Designing a minibinder against a DUF3016 domain-containing protein

The target is a DUF3016 domain-containing protein: MRRVVLAALTGLALGGPAVAQVGVRYVAPERFTDAEDRWASSGRSLRLTLAEMTRIFQDLGSRRLGPDESLDITVLDIDLAGYERPGFGTPSGLRIVQDFTPPRIRLAYALRRGKRVVASGEDTVTDPNFMLTANPRFSTGGLYYERAVLRDWFARRFPVPAGRG

The starting binder is: DEDDEDLDDDDDFDEEGIEVQMDGNNLTLSASGGTAAELNVPPEEIKEQIKQLKKMRKSIKKSKDPEDRMIYNLITAMAKVLLKELAQQ

The predicted pose of the binder on its target:
Amino acid sequence: MRRVVLAALTGLALGGPAVAQVGVRYVAPERFTDAEDRWASSGRSLRLTLAEMTRIFQDLGSRRLGPDESLDITVLDIDLAGYERPGFGTPSGLRIVQDFTPPRIRLAYALRRGKRVVASGEDTVTDPNFMLTANPRFSTGGLYYERAVLRDWFARRFPVPAGRG
Amino acid sequence: DEDDEDLDDDDDFDEEGIEVQMDGNNLTLSASGGTAAELNVPPEEIKEQIKQLKKMRKSIKKSKDPEDRMIYNLITAMAKVLLKELAQQ
Repeated sequence: MRRVVLAALTGLALGGPAVAQVGVRYVAPERFTDAEDRWASSGRSLRLTLAEMTRIFQDLGSRRLGPDESLDITVLDIDLAGYERPGFGTPSGLRIVQDFTPPRIRLAYALRRGKRVVASGEDTVTDPNFMLTANPRFSTGGLYYERAVLRDWFARRFPVPAGRG
Repeated sequence: DEDDEDLDDDDDFDEEGIEVQMDGNNLTLSASGGTAAELNVPPEEIKEQIKQLKKMRKSIKKSKDPEDRMIYNLITAMAKVLLKELAQQ
């Protein structure tokens, strides 16, 4: 009799692992510095940016957090890398990126282990050398430059110690 | 009017300095000199985005602004990439 299988089922409680081990919320996102493009109607392009940003936080955080840890992110501002070139006939979502247009993401975070807050703070995530450290050849998905600066931020803020569960 | 939007008619286009990356729906073109252009284009939007790239290209075709000359090259290359993607459907 495989009691381990039965114990595993009861141990899960079928509430499932939190899809939001990294929870992300946005404060007044319609007022963010530069987080939408001109192709989508008002709010629609913003909604796609927020959805992709949430996926990035959750993917990067899940690689860093232990099974008993959770992270709450509150995004206070997004300034995407580059700029949109407004004008007649401009494609929706076209951005021109130059070395003086780094991404900037202002956020607050709270890391919990169980119910205890073990770290919290505010950061502005950016990199003045973002075009040197981001390489499009090795990145996937949208928000390419934003993912790179967030990857570095996660690595510095939430290092994974050896042997910790 | 749409026939004047042929991407191959321009002698000034230089694609040798442009690196192309396409990953899912995200297309990034990088020129030497540290300028890049980025466009997220779902497959169902490829035709419309080509149309808009051609319009932008036409609107800056005669501009002498150095930034416009670099953008012109990047969006010309971008439209060619999207045409190849469309042809593979």

All structures and effects described here are computed predictions, not measurements.

Variant 1. S30E/A37L changes two binder strands. S30 has no steady target contact, and A37 only grazes target L94, R95 and I96. With both mutations in place, the target is predicted to be engaged better than by the starting binder. E30 rests against target M131, and L37 against L94 and I96. Leucine plausibly fills hydrophobic space that alanine leaves open, although either mutation could be responsible. This becomes the working design.

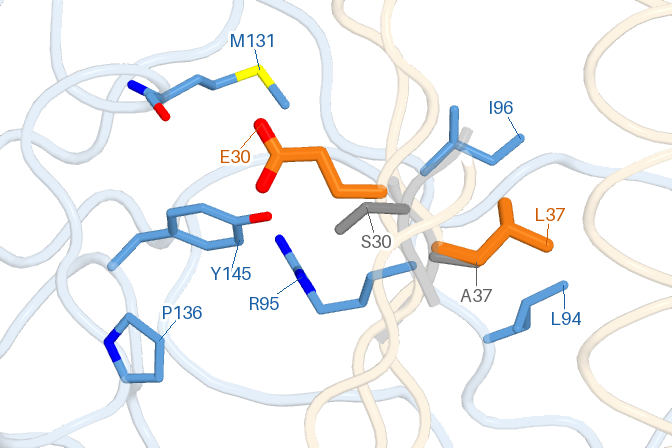
A37L and S30E, with old side chains gray, new ones orange and target residues, including L94, I96 and M131, blue. In every panel, a dashed line is a polar contact in that particular model; the text follows the consensus of the predictions, so the two can differ.

Variant 2. In T28V/M56F, strand residue T28 brushes target Y145, while M56, on helix 2, lies against target F88 and L94. By prediction, this variant may well bind more tightly than the working design. V28 meets target Y144 and Y145, F56 meets R85, T90 and P91, and binder E30 leaves M131 to hydrogen-bond with Y145. Replacing a hydroxyl with a methyl probably suits the tyrosine rings, though the phenyl ring may also contribute. Both mutations are kept.

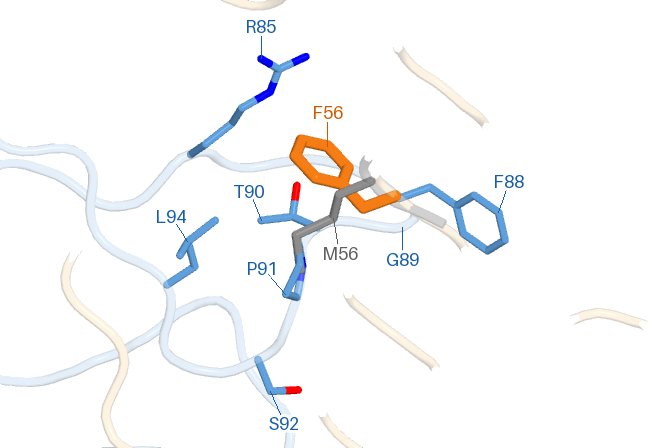
M56F with target R85, F88, T90, P91 and L94.

Variant 3. E30I/M70Y replaces the glutamate bonded to target Y145 and a helix 3 methionine touching target Q98. The variant is predicted to bind far less strongly than the working design. I30 contacts target P136 instead, Y70 finds no steady partner, and binder V28 also loses Y145. Losing the polar link to that tyrosine may explain part of the drop. Neither mutation is kept.

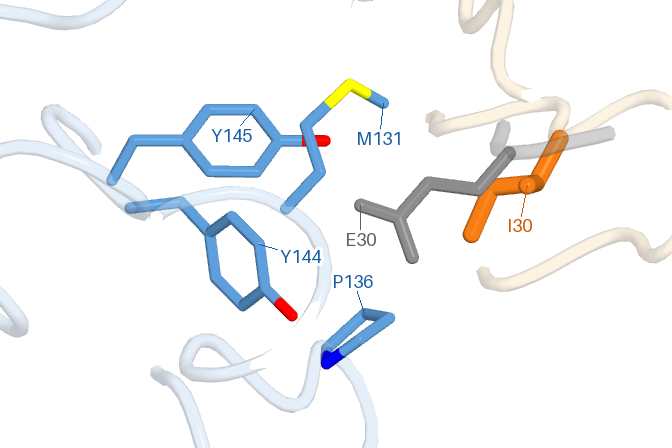
E30I with target M131, P136, Y144 and Y145.

Variant 4. In A36P/E67Y, A36 pairs its backbone with target V97, while E67 hydrogen-bonds to target Y83, forms a salt bridge with R85 and touches I96. This form of the binder is expected to grip far less tightly and is dropped. It cannot be placed reliably on the target. Proline's ring and missing amide hydrogen could disturb strand pairing, and tyrosine cannot supply glutamate's charge.

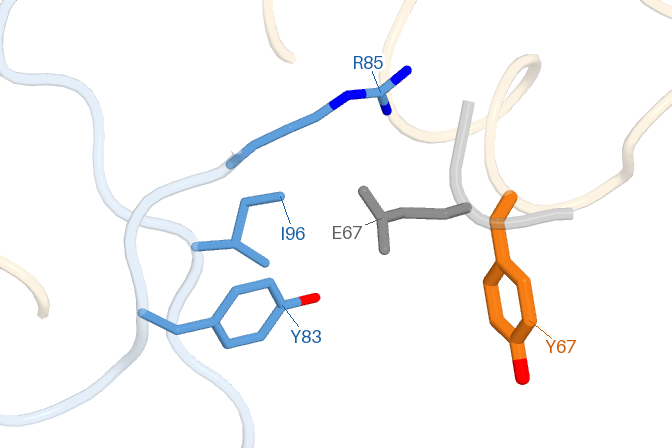
E67Y laid onto the working design's pose, with target Y83, R85 and I96.

Variant 5. M70Y/I71M alters neighbors on helix 3 that touch target Q98 and I96, respectively. With this pair, predicted binding weakens sharply. M71 still reaches I96, but Y70 has no lasting contact, and binder E67 loses its bond to target Y83. Suspicion falls on M70Y, now present in two large losses, though never alone. The working design stands.

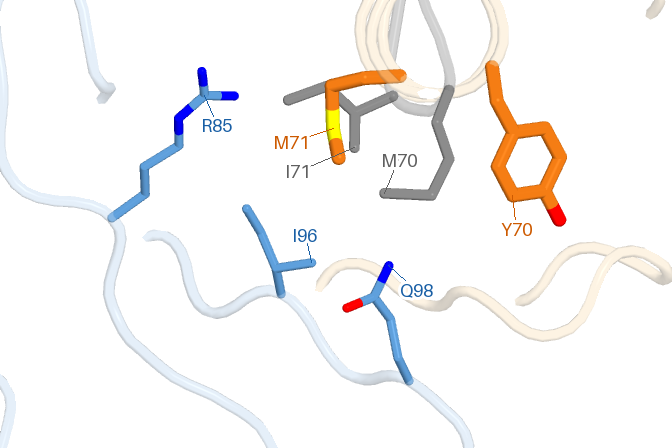
I71M and M70Y with target R85, I96 and Q98.

Variant 6. E30M/L53M changes the hydrogen-bond partner of target Y145 and a helix 2 leucine resting on target P91. Modeling suggests that the binder loses affinity, and the pair is set aside. M30 settles against target P136, M53 makes no steady contact, and binder V28 again loses Y145. Two hydrophobic replacements now behave alike at position 30, suggesting that glutamate helps hold this strand against the tyrosine.

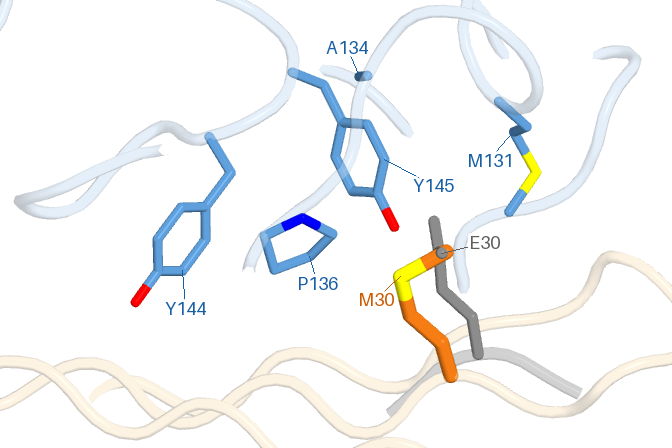
E30M with target M131, P136 and Y145.

Variant 7. In L39K/I75Q, strand residue L39 lies against target G93 and L94, and helix residue I75 just reaches L94. With these mutations in place, modeled engagement is far worse than for the working design, which is retained. No dependable complex emerges. Both new side chains are polar, which probably suits the surroundings of target L94 poorly.

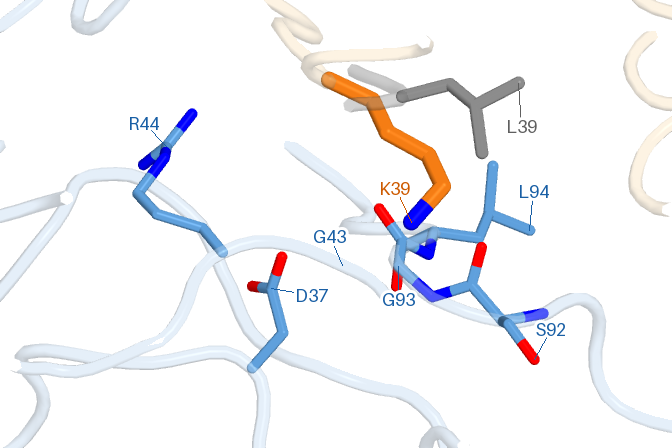
L39K laid onto the working design's pose, with target R44, G93 and L94.

Variant 8. E45P/Q52R replaces a loop residue hydrogen-bonded to target S42 and a helix residue that touches target P91 and bonds to the S92 backbone. The prediction is that this variant may well bind much less tightly, so it is discarded. P45 has no steady contact, and R52 lies along T90 and P91 without the S92 bond, which binder Q49 also loses. These missing hydrogen bonds are a likely cause.

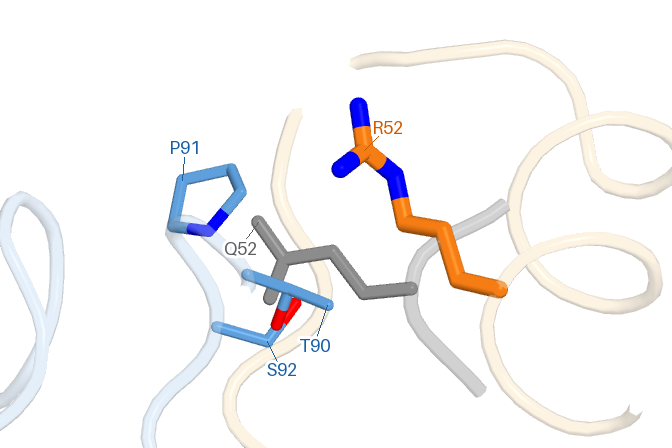
Q52R with target T90, P91 and S92.

Variant 9. In N40Q/F56A, N40 skims target D37, G43, R44 and G93, while F56 covers target R85, T90 and P91. The variant is computed to bind about as strongly as the working design and is not adopted. Q40 rests on target R44, and binder A56, I60 and I71 all meet target F88. These contacts may compensate for the missing ring, so F56 appears replaceable in this setting.

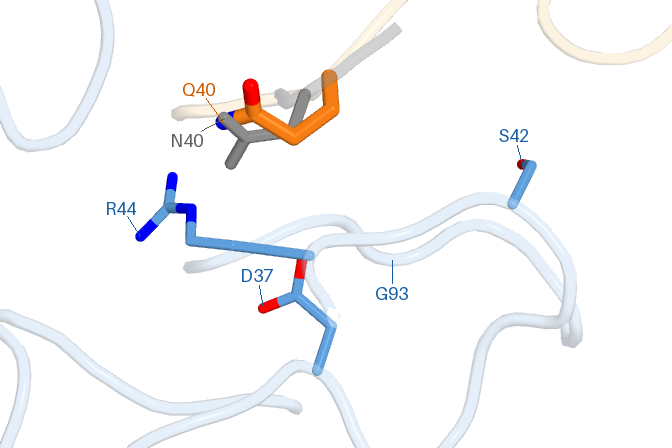
N40Q with target D37, S42, R44 and G93.

Variant 10. Q21H/N26I changes two strand residues: Q21 touches target P136 and Y144, and N26 touches target G142. This form is predicted to grip the target more tightly and becomes the working design. H21 keeps the same partners, I26 adds target R44, and binder D23 gains hydrogen bonds to target S139 and the G142 backbone. Isoleucine favors strands and may help seat D23, but its effect cannot be separated from that of H21.

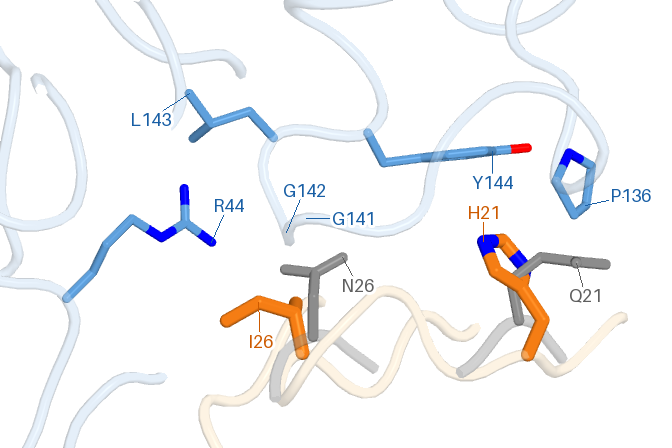
N26I and Q21H with target R44, P136, G142 and Y144.

Variant 11. A36L/F56S changes the backbone partner of target V97 and the ring lying over target R85, T90 and P91. With this pair, computed binding weakens greatly, and neither mutation is kept. There is no trustworthy arrangement to inspect. Since a small residue at position 56 is tolerated in variant 9, added bulk at 36 is the likelier problem, though serine's polarity may matter too.

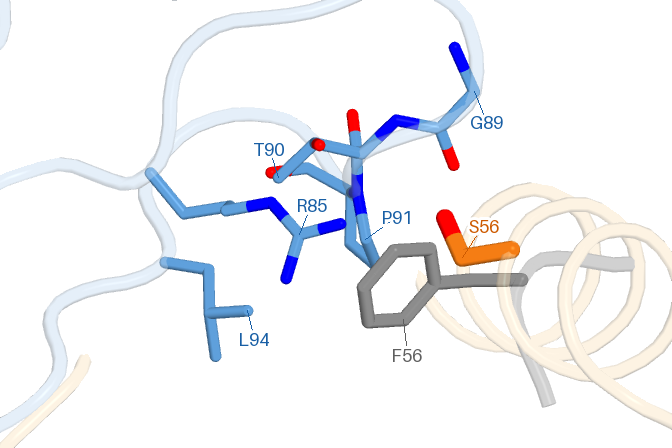
F56S laid onto the working design's pose, with target R85, T90 and P91.

Variant 12. In I26Q/A36L, I26 touches target R44 and G142, and A36 pairs with target V97. Modeling suggests a large loss of affinity, so the working design stays. L36 keeps the backbone bond and adds contact with V97, but Q26 only grazes its neighbors, and binder D23 loses target S139. Poorer packing at 26 may be responsible. A36L is again suspect, although its own contacts do not explain the loss.

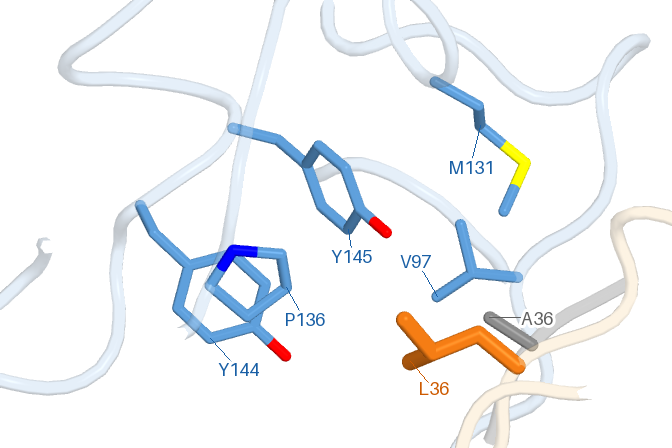
A36L with target V97, M131, P136 and Y145.

Variant 13. F56M/I71D restores methionine where the ring meets target R85, T90 and P91, and replaces the isoleucine touching target I96. With both in place, predicted engagement is much poorer, and the variant is rejected. Its placement is uncertain. Earlier designs form an interface with M56, so a charge beside hydrophobic I96 is the more probable cause.

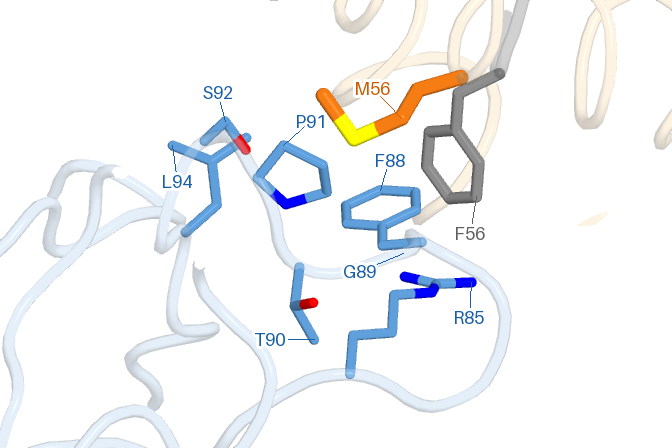
F56M with target R85, F88, T90 and P91.

Variant 14. In L37A/F56H, L37 sits against target L94 and I96, and F56 against target R85, T90 and P91. As modeled, this variant may well bind less tightly than the working design, and it is not kept. A37 makes only glancing contact, while H56 hydrogen-bonds to target R85 and the F88 backbone and touches G89 and T90. The new polar bonds apparently do not make up for the lost hydrophobic packing.

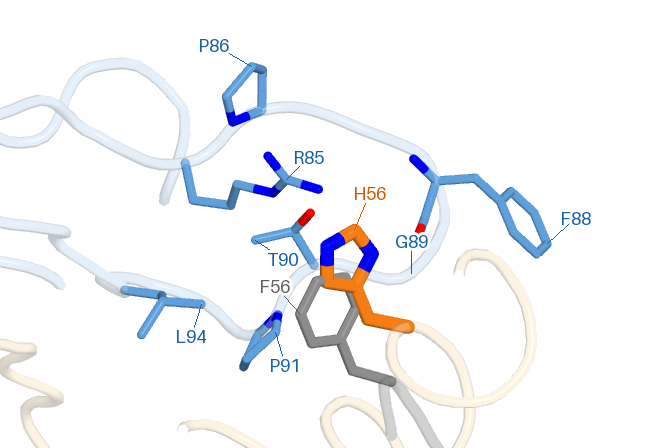
F56H with target R85, F88, G89 and T90.

Variant 15. In E38A/Q52K, E38 forms a salt bridge with target R44, pairs backbones with R95 and touches V97 and Y145, while Q52 contacts target P91 and S92. The variant is expected to bind far less strongly and is dropped. A38 holds no steady contact, and K52 merely brushes target G89 and P91. Binder H21 and D23 also lose contacts, suggesting a wider shift of the interface.

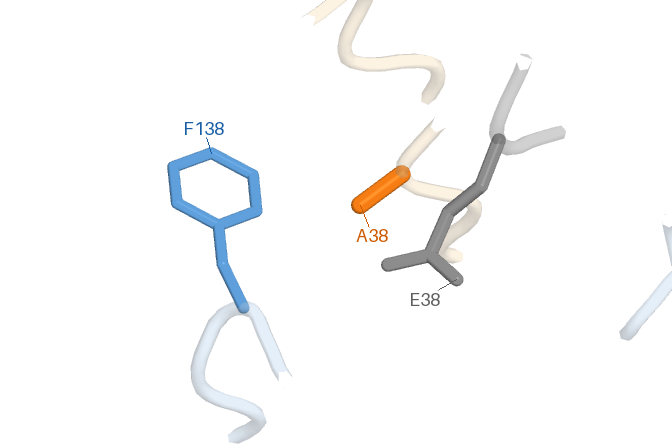
E38A with target F138, the old binder laid onto the new pose.

The best design overall is variant 10, which carries Q21H/N26I/T28V/S30E/A37L/M56F and is predicted to bind far better than the start: DEDDEDLDDDDDFDEEGIEVHMDGNILVLEASGGTALELNVPPEEIKEQIKQLKKFRKSIKKSKDPEDRMIYNLITAMAKVLLKELAQQ

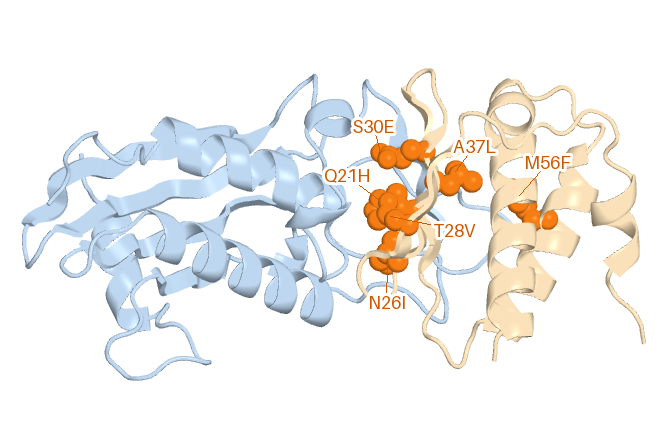
The final complex, with the target pale blue, the binder pale orange and side chains that differ from the start as orange spheres.

The predictions favor a binder strand that pairs its backbone, through G34, A36, E38 and N40, with target D99, V97, R95 and G93. Around it, they favor hydrophobic side chains at binder positions 37, 39, 71 and 75 to cover target L94 and I96. A second patch places binder H21, I26 and V28 against target P136, G142 and Y144, with D23 hydrogen-bonding to the adjoining target loop. Acidic residues suit binder positions 30, facing target Y145, 38, facing R44, and 67 and 68, facing R85. Binder E45, Q49 and Q52 supply hydrogen bonds to target S42 and S92. Phenylalanine suits position 56, although alanine is tolerated alongside N40Q.

The predictions disfavor proline or leucine at binder position 36, tyrosine at 70, polar or charged residues in the hydrophobic cluster, and removal of the acidic or hydrogen-bonding anchors. Because every variant changes two residues, each single-position preference remains an inference.